# Minibinder mutations against an RNA polymerase sigma-70 region 2 domain

A tyrosine flanked by lysine and arginine side chains marked the largely helical binding site on the target, a sigma-70 region 2 domain-containing protein from Prolixibacteraceae. The starting minibinder had 64 residues, with two helices joined by an acidic loop. All structures and binding effects described here were computed, and none was measured.

Target sequence: MTEQEFKNSVLPFSRKLYPMLKRILREEEETRDALQDLIVKLWNKRHELKKCQNQKAYIFTVARNYCFDLLKKKRTARFSENGELLFFNGRSR

Starting binder: MSKTERLKLIFDRAWEIAKRRILAAGADDDDDDDDDDDAGVTAREYAIQEEAIELFIDALKKLN

Predicted structure:
């Protein structure tokens, strides 16, 4: 999959991916870093993405798994930094 | 420099270029705070991130 093909497949969903990350991270700087990381993950999976019958579903599966990892890292980093267990509403649905 | 650090520098540059372009086009107009979703993403943020992603993807070909 070329970078142009990847762009055409992924860019239309950026407006849905960004708020998904922002909802978890809240801060623009953290959200932009997470967005970059997610795009890189999708780029590294571009050959699998090309093979998918439903590219939208694949993209959002990768994004949801990434969001789970973000929530885990945020809880772990905050716990280590303060040395206490933090209960976040970031898990609220 | 690691691959991860290089990718971050490329993305940060793409983001700054996008931000400059969006601010120049909308000059001092950030009163469209449409935060009716839980994420609080403004129209400006949507435009910046979309253009930044496009610029970043275009730059990825230089790594291959």
């Amino acid at each position: 999959m070329t970078e142009q093909e990847f762009k055409n497949s992924v860019l239309p969903f950026s407006r849905k991916l960004y708020p998904m990350l922002k909802r978890i991270l809240r801060e623009e700087e953290e959200t932009r870093d997470a967005l970059q990381d997610l795009i890189v993950k999708l780029w590294n999976k571009r050959h699998e993405l090309k093979k998918c019958q439903n590219q939208k579903a694949y993209i959002f599966t990768v994004a949801r798994n990434y969001c789970f990892d973000l929530l885990k890292k945020k809880r772990t980093a905050r716990f280590s930094e303060n040395g206490e267990l933090l209960f976040f509403n970031g898990r609220s649905r | 420099m690691s691959k991860t650090e290089r990718l971050k520098l490329i993305f940060d540059r793409a983001w700054e270029i996008a931000k400059r372009r969006i601010l120049a086009a909308g000059a001092d107009d950030d009163d469209d705070d449409d935060d009716d979703d839980d994420a609080g993403v403004t129209a400006r943020e949507y435009a910046i991130q979309e253009e930044a992603i496009e610029l970043f993807i275009d730059a990825l070909k230089k790594l291959n």

Each step made one mutation in the current lead, the best binder up to that point.

## 1. Leu7Asn

Binder Leu7, in the first helix, rested on target Val40. According to the model, Leu7Asn likely had no effect on binding, and it was not kept. The asparagine only grazed target Gln36 and Val40, suggesting that the leucine's packing contributed little.

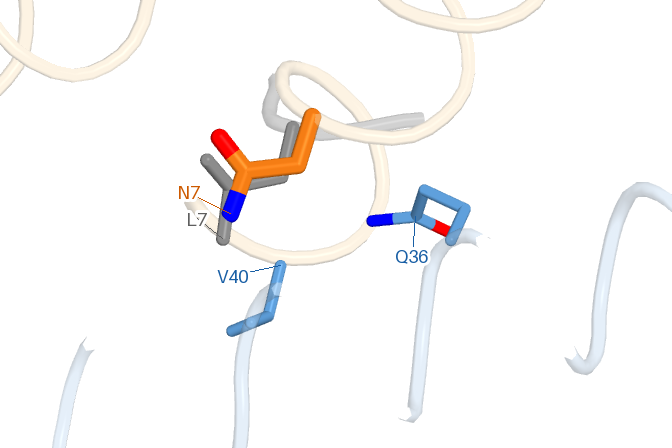
Leu7Asn beside target Gln36 and Val40, with the old side chain gray, the new one orange and target residues blue. Dashes in these pictures mark polar contacts in a single prediction; the text goes by what most predictions agree on, which may be fewer bonds.

## 2. Tyr46Leu

Binder Tyr46, in the second helix, lay against target Arg15 and Pro19. With Tyr46Leu, the binder was predicted to be about as tight as the current lead, which stood. Leucine kept these contacts and reached target Tyr18, so an aromatic ring seemed unnecessary.

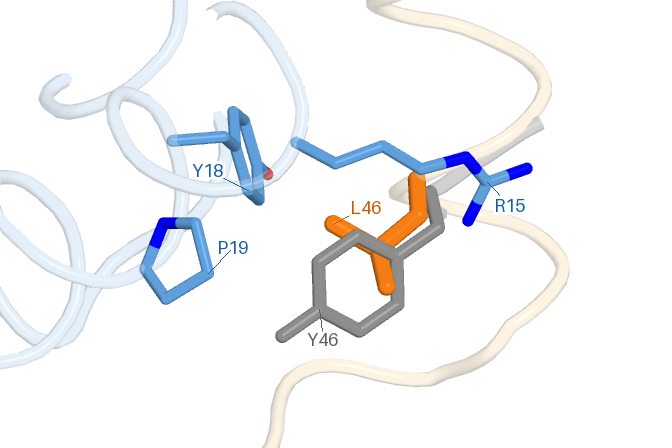
Tyr46Leu with target Arg15, Tyr18 and Pro19.

## 3. Leu7Ile

Leu7Ile swapped the binder leucine on target Val40 for its branched isomer. Placed in the current lead, it left predicted binding where it was and was dropped. Like asparagine, isoleucine merely brushed target Gln36 and Val40, again pointing to a tolerant position.

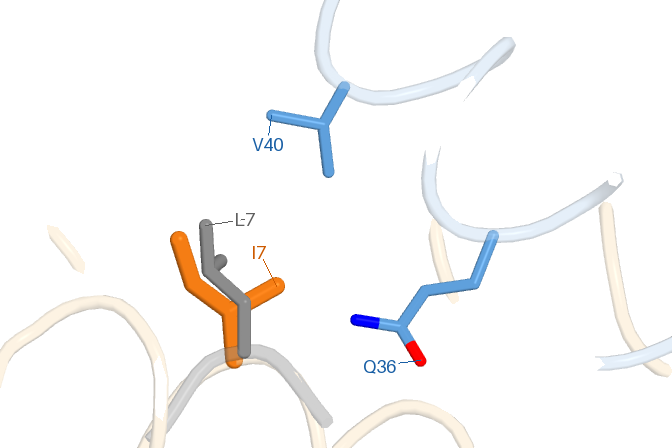
Leu7Ile with target Gln36 and Val40.

## 4. Glu50Tyr

Binder Glu50, in the second helix, formed a salt bridge with target Arg15. The model indicated that Glu50Tyr likely made no difference to binding, and glutamate was retained. Tyrosine packed on target Leu11 instead, perhaps compensating for the loss of both this bridge and the one from binder Glu54 to target Lys7.

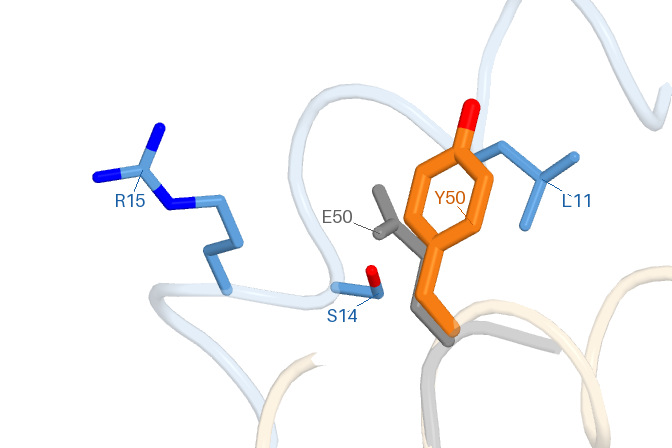
Glu50Tyr with target Leu11, Ser14 and Arg15.

## 5. Lys61Met

Binder Lys61, late in the second helix, leaned on target Glu3. Lys61Met gave a binder expected to hold the target about as tightly as the current lead, and it was set aside. Methionine touched target Glu3 and Gln4, suggesting that a long uncharged chain served equally well.

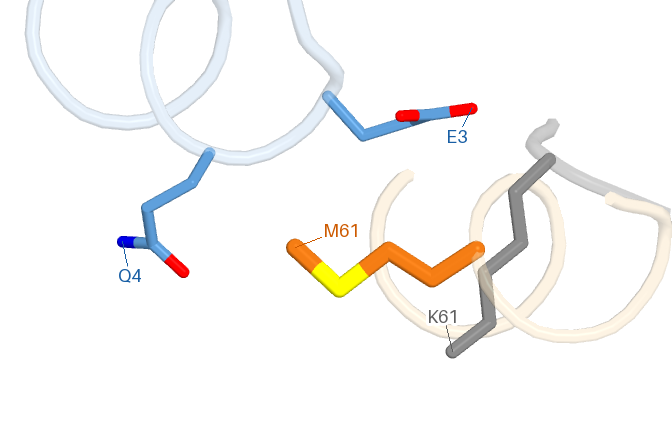
Lys61Met with target Glu3 and Gln4.

## 6. Ile57Val

Binder Ile57, in the second helix, packed against target Glu3, Phe6 and Lys7. Introducing Ile57Val shifted predicted binding favorably, and the variant became the current lead.

Valine, one carbon smaller, kept target Glu3 and Lys7 but no longer reached Phe6. In the first helix, binder Thr4 gained a hydrogen bond to target Asn44, binder Leu7 met target Trp43, and binder Lys8 bonded to target Gln36 through a backbone group. Some contacts disappeared, including the salt bridge from binder Glu54 to target Lys7. The smaller side chain may have let the helices settle into a better fit.

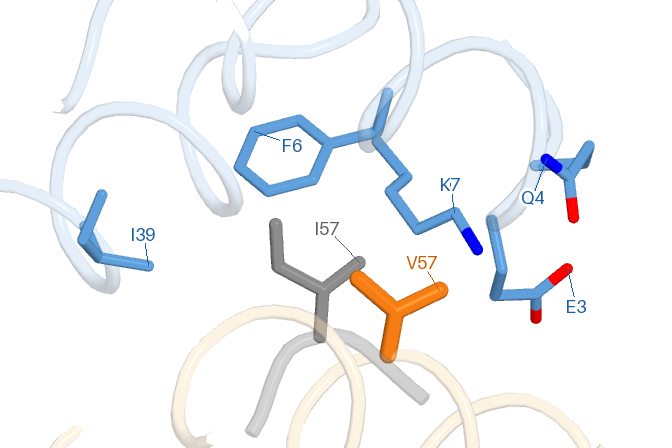
Ile57Val with target Glu3, Gln4, Phe6, Lys7 and Ile39.

## 7. Asp38Asn

In the current lead, binder loop residue Asp38 made only glancing contact with target Pro19. By the model's account, Asp38Asn likely did not alter binding, and it was not adopted. Asparagine packed on that proline. The aspartate had no salt bridge in this pose, which may explain why its charge was expendable.

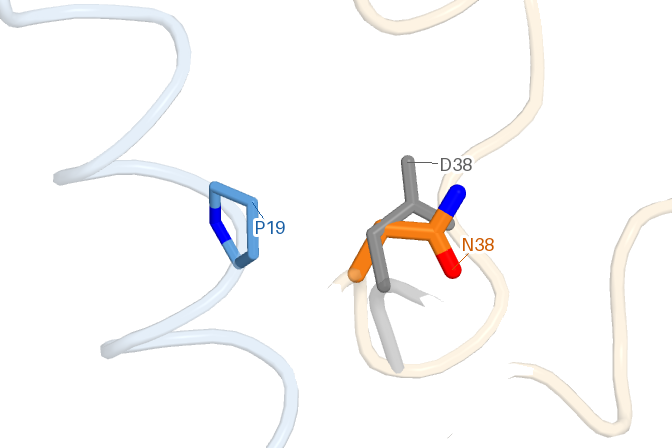
Asp38Asn with target Pro19.

## 8. Glu45Gln

Binder Glu45, early in the second helix, hydrogen-bonded to target Tyr18 and formed a salt bridge with target Lys22. It packed against both and against the like-charged target Glu28. The Glu45Gln variant was predicted to be a looser binder than the current lead and was discarded.

Glutamine preserved the tyrosine contacts but lost the bridge. Binder Val41 also left target Lys22, and binder Gln49 lost its hydrogen bond to target Ser14. Since glutamine closely matches glutamate in shape, the pairing with the lysine probably mattered more than any repulsion from target Glu28.

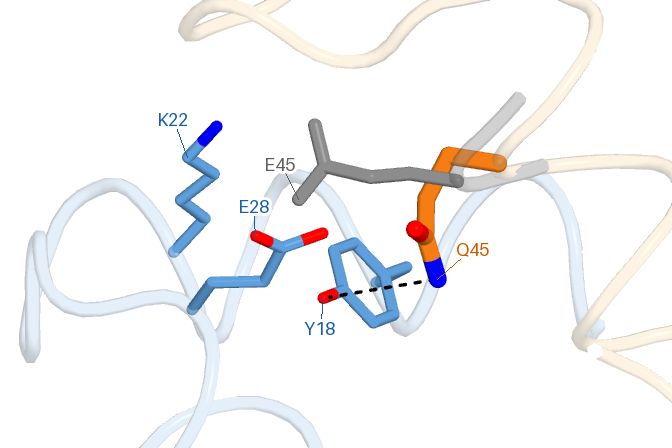
Glu45Gln with target Tyr18, Lys22 and Glu28.

## 9. Asp36Glu

Binder Asp36 lay in the acidic loop without lasting target contact. Asp36Glu, which lengthened the side chain while keeping its charge, moved computed binding in a favorable direction and was carried forward. Glutamate made no steady contact either, and binder Ala39 stopped packing on target Lys22. The contacts did not explain the gain.

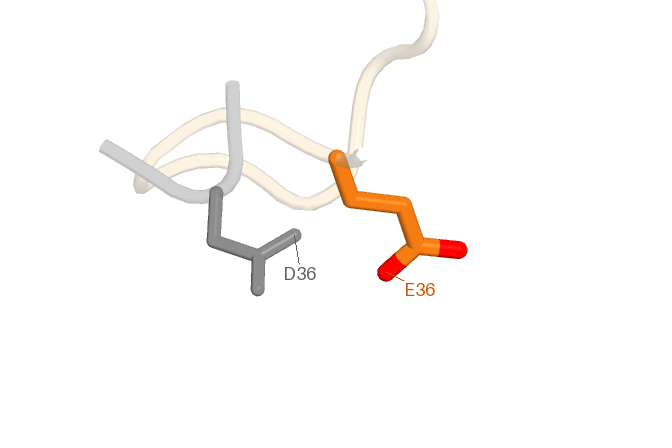
Asp36Glu, with no target residue near enough to be drawn.

## 10. Asp12Ser

Binder Asp12, in the first helix, hydrogen-bonded to target Gln36 and sat close to the like-charged target Asp33. The model suggested that Asp12Ser likely enhanced binding, and it joined the current lead.

Serine scarcely reached target Gln36, and the backbone hydrogen bond between that residue and binder Lys8 was lost, while binder Lys19 gained a salt bridge with target Glu28. Relief of the repulsion between the two aspartates plausibly outweighed the lost hydrogen bonds.

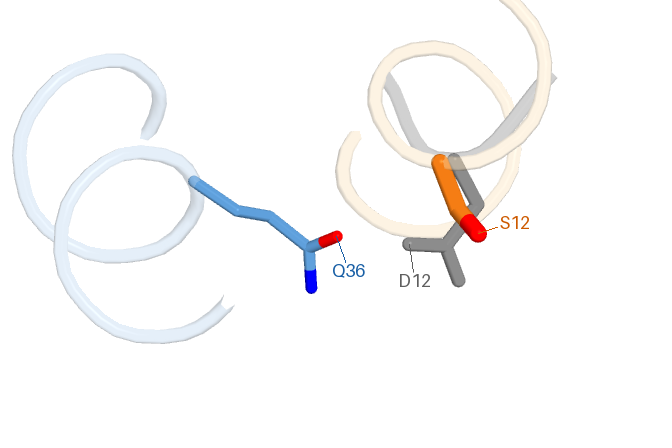
Asp12Ser with target Gln36.

## 11. Asp38Asn

Asp38Asn was tested again, now in a lead where binder Asp38 formed a salt bridge with target Arg23. This time the resulting binder was predicted to be looser than the current lead, and aspartate stayed. The neutral amide only skimmed target Pro19 and Arg23. Together with step 7, this suggested that the charge mattered when the loop placed it against the arginine.

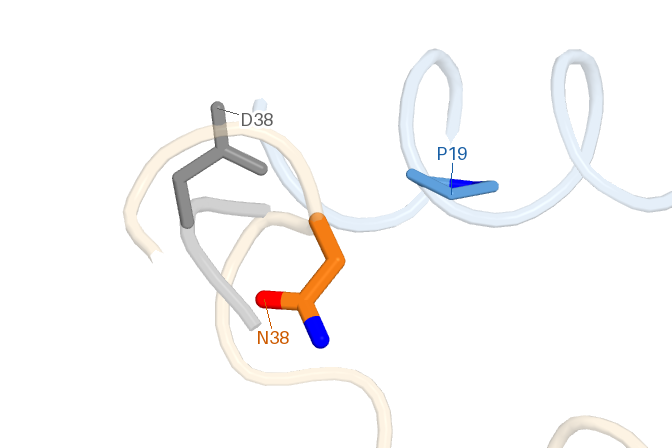
Asp38Asn with target Pro19, the old binder overlaid on the new pose.

## 12. Gly40Lys

Binder Gly40, near the end of the loop, made a backbone hydrogen bond with target Lys22. In the current lead, Gly40Lys caused a large unfavorable shift in predicted binding and was rejected.

The hydrogen bond survived, but binder Ala39 came away from target Pro19 and Arg23, while binder Asp38 gained a salt bridge with target Arg26. The loop may have needed backbone angles that glycine adopts most easily. A positive charge was also probably unwelcome near target Lys22, Arg23 and Arg26, and this step could not separate the two explanations.

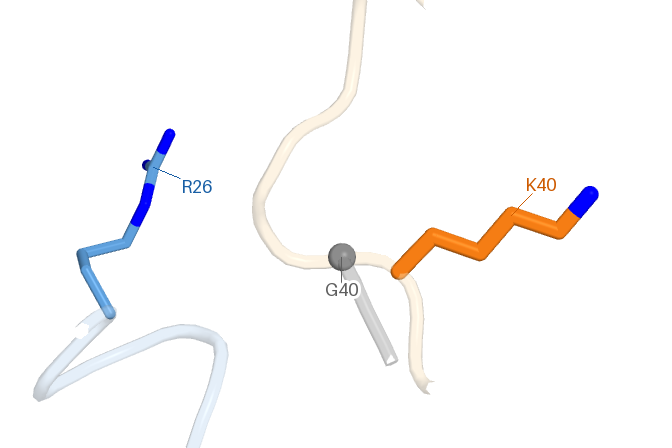
Gly40Lys with target Arg26.

## 13. Thr4Asn

Binder Thr4, at the start of the first helix, hydrogen-bonded to target Asn44. As modelled, Thr4Asn likely had no effect on binding, and it was not retained. Asparagine bonded to the same partner, so either small polar residue appeared adequate.

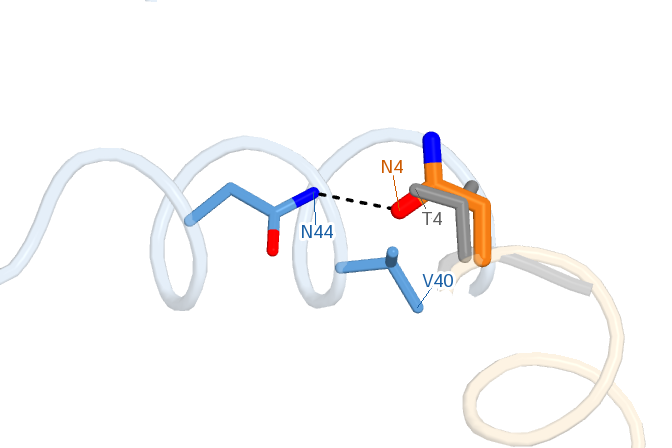
Thr4Asn with target Val40 and Asn44.

## 14. Asp35Glu

Binder Asp35, in the acidic loop, had no persistent target contact. The Asp35Glu variant was computed to bind about as tightly as the current lead, which remained in place. Glutamate also stayed clear of the target, and the benefit of the same exchange at position 36 did not recur.

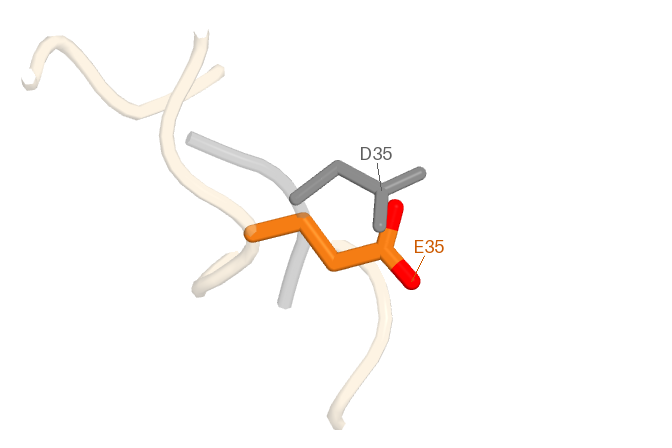
Asp35Glu, with no target residue close enough to be drawn.

## 15. Gln49Val

Binder Gln49, in the second helix, hydrogen-bonded to target Ser14 and packed on it and on target Tyr18. Introducing Gln49Val left expected binding essentially unchanged, so glutamine was kept. Valine lay against target Tyr18 and Leu35, and this hydrophobic contact may have offset the missing hydrogen bond.

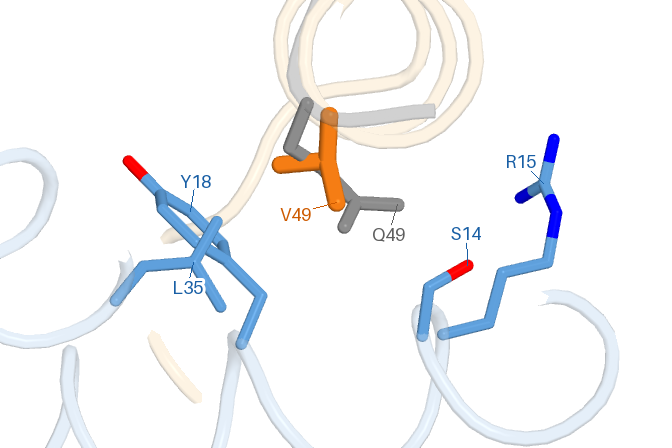
Gln49Val with target Ser14, Arg15, Tyr18 and Leu35.

## 16. Ala59Gly

Binder Ala59, late in the second helix, did not engage the target steadily. The model implied that Ala59Gly likely had no effect on binding, and it was not taken forward. Glycine made no stable contact either. Binder Leu60 reached target Glu3 while binder Thr4 lost its bond to target Asn44, changes that may have balanced out.

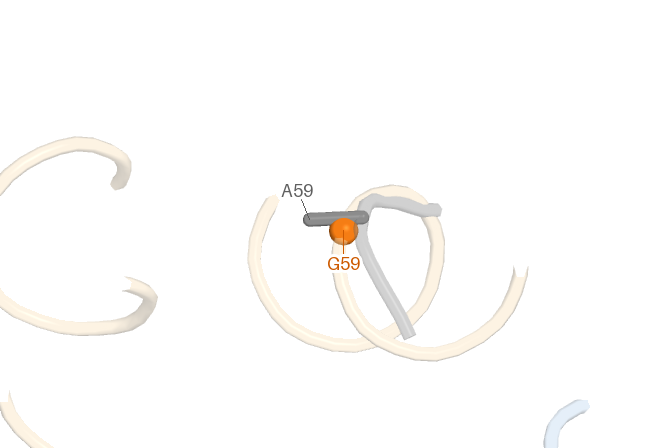
Ala59Gly, with no target residue near enough to be drawn.

## 17. Ala43Ile

Binder Ala43, early in the second helix, had no sustained target contact. Ala43Ile produced a binder predicted to be about as tight as the current lead, and it was not adopted. The larger side chain found no partner, probably because this position lay outside the interface.

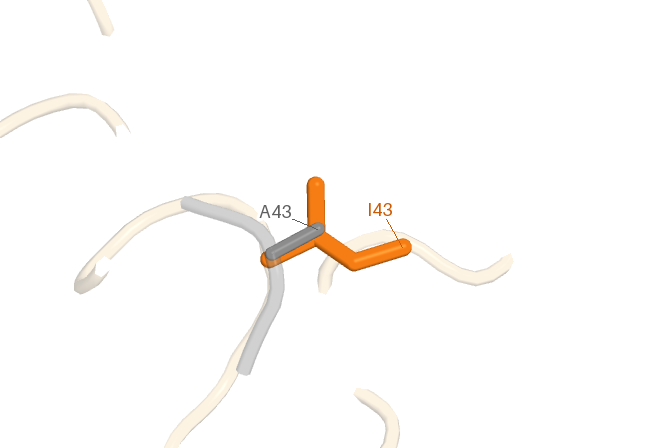
Ala43Ile, with no target residue close enough to be drawn.

## The best design and what the target favored

The best design carried Ile57Val + Asp36Glu + Asp12Ser. It was predicted to bind far better than the starting binder, with a confidently modelled interface.

Final binder: MSKTERLKLIFSRAWEIAKRRILAAGADDDDDDDDEDDAGVTAREYAIQEEAIELFVDALKKLN

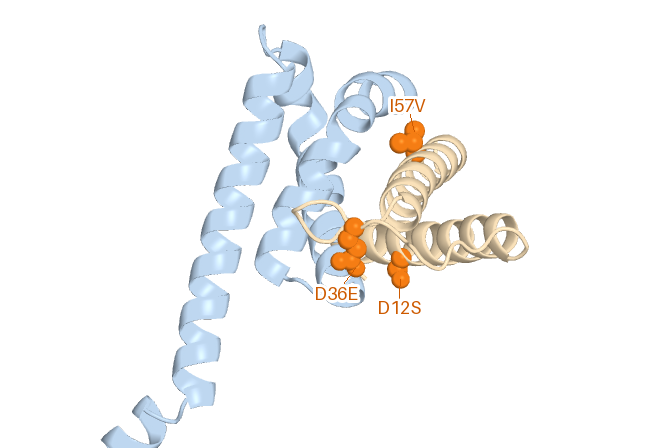
The final complex, with the target pale blue, the binder pale orange and side chains that differ from the start as orange spheres.

The modelled interface rested on hydrophobic packing. Binder Trp15 and Val41 lay against target Tyr18, binder Phe11, Ile53 and Phe56 surrounded target Ile39, and binder Leu60 met target Trp43, although none of these binder positions was varied. At binder position 57, beside target Glu3 and Lys7, the predictions favored valine over the bulkier isoleucine.

They also favored acidic side chains facing the target's basic patch, with binder Glu45 at target Lys22 and binder Asp38 at target Arg23, along with glycine at binder position 40. Neutral serine was preferred at binder position 12, near target Asp33, and glutamate at position 36 for reasons that remained unclear. Binder positions 4, 7, 46, 49, 50 and 61 contacted the target but tolerated the alternatives tried. The predictions argued against neutralizing the acids paired with target Lys22 and Arg23, against placing an acid beside target Asp33 and, most strongly, against replacing the loop glycine with lysine.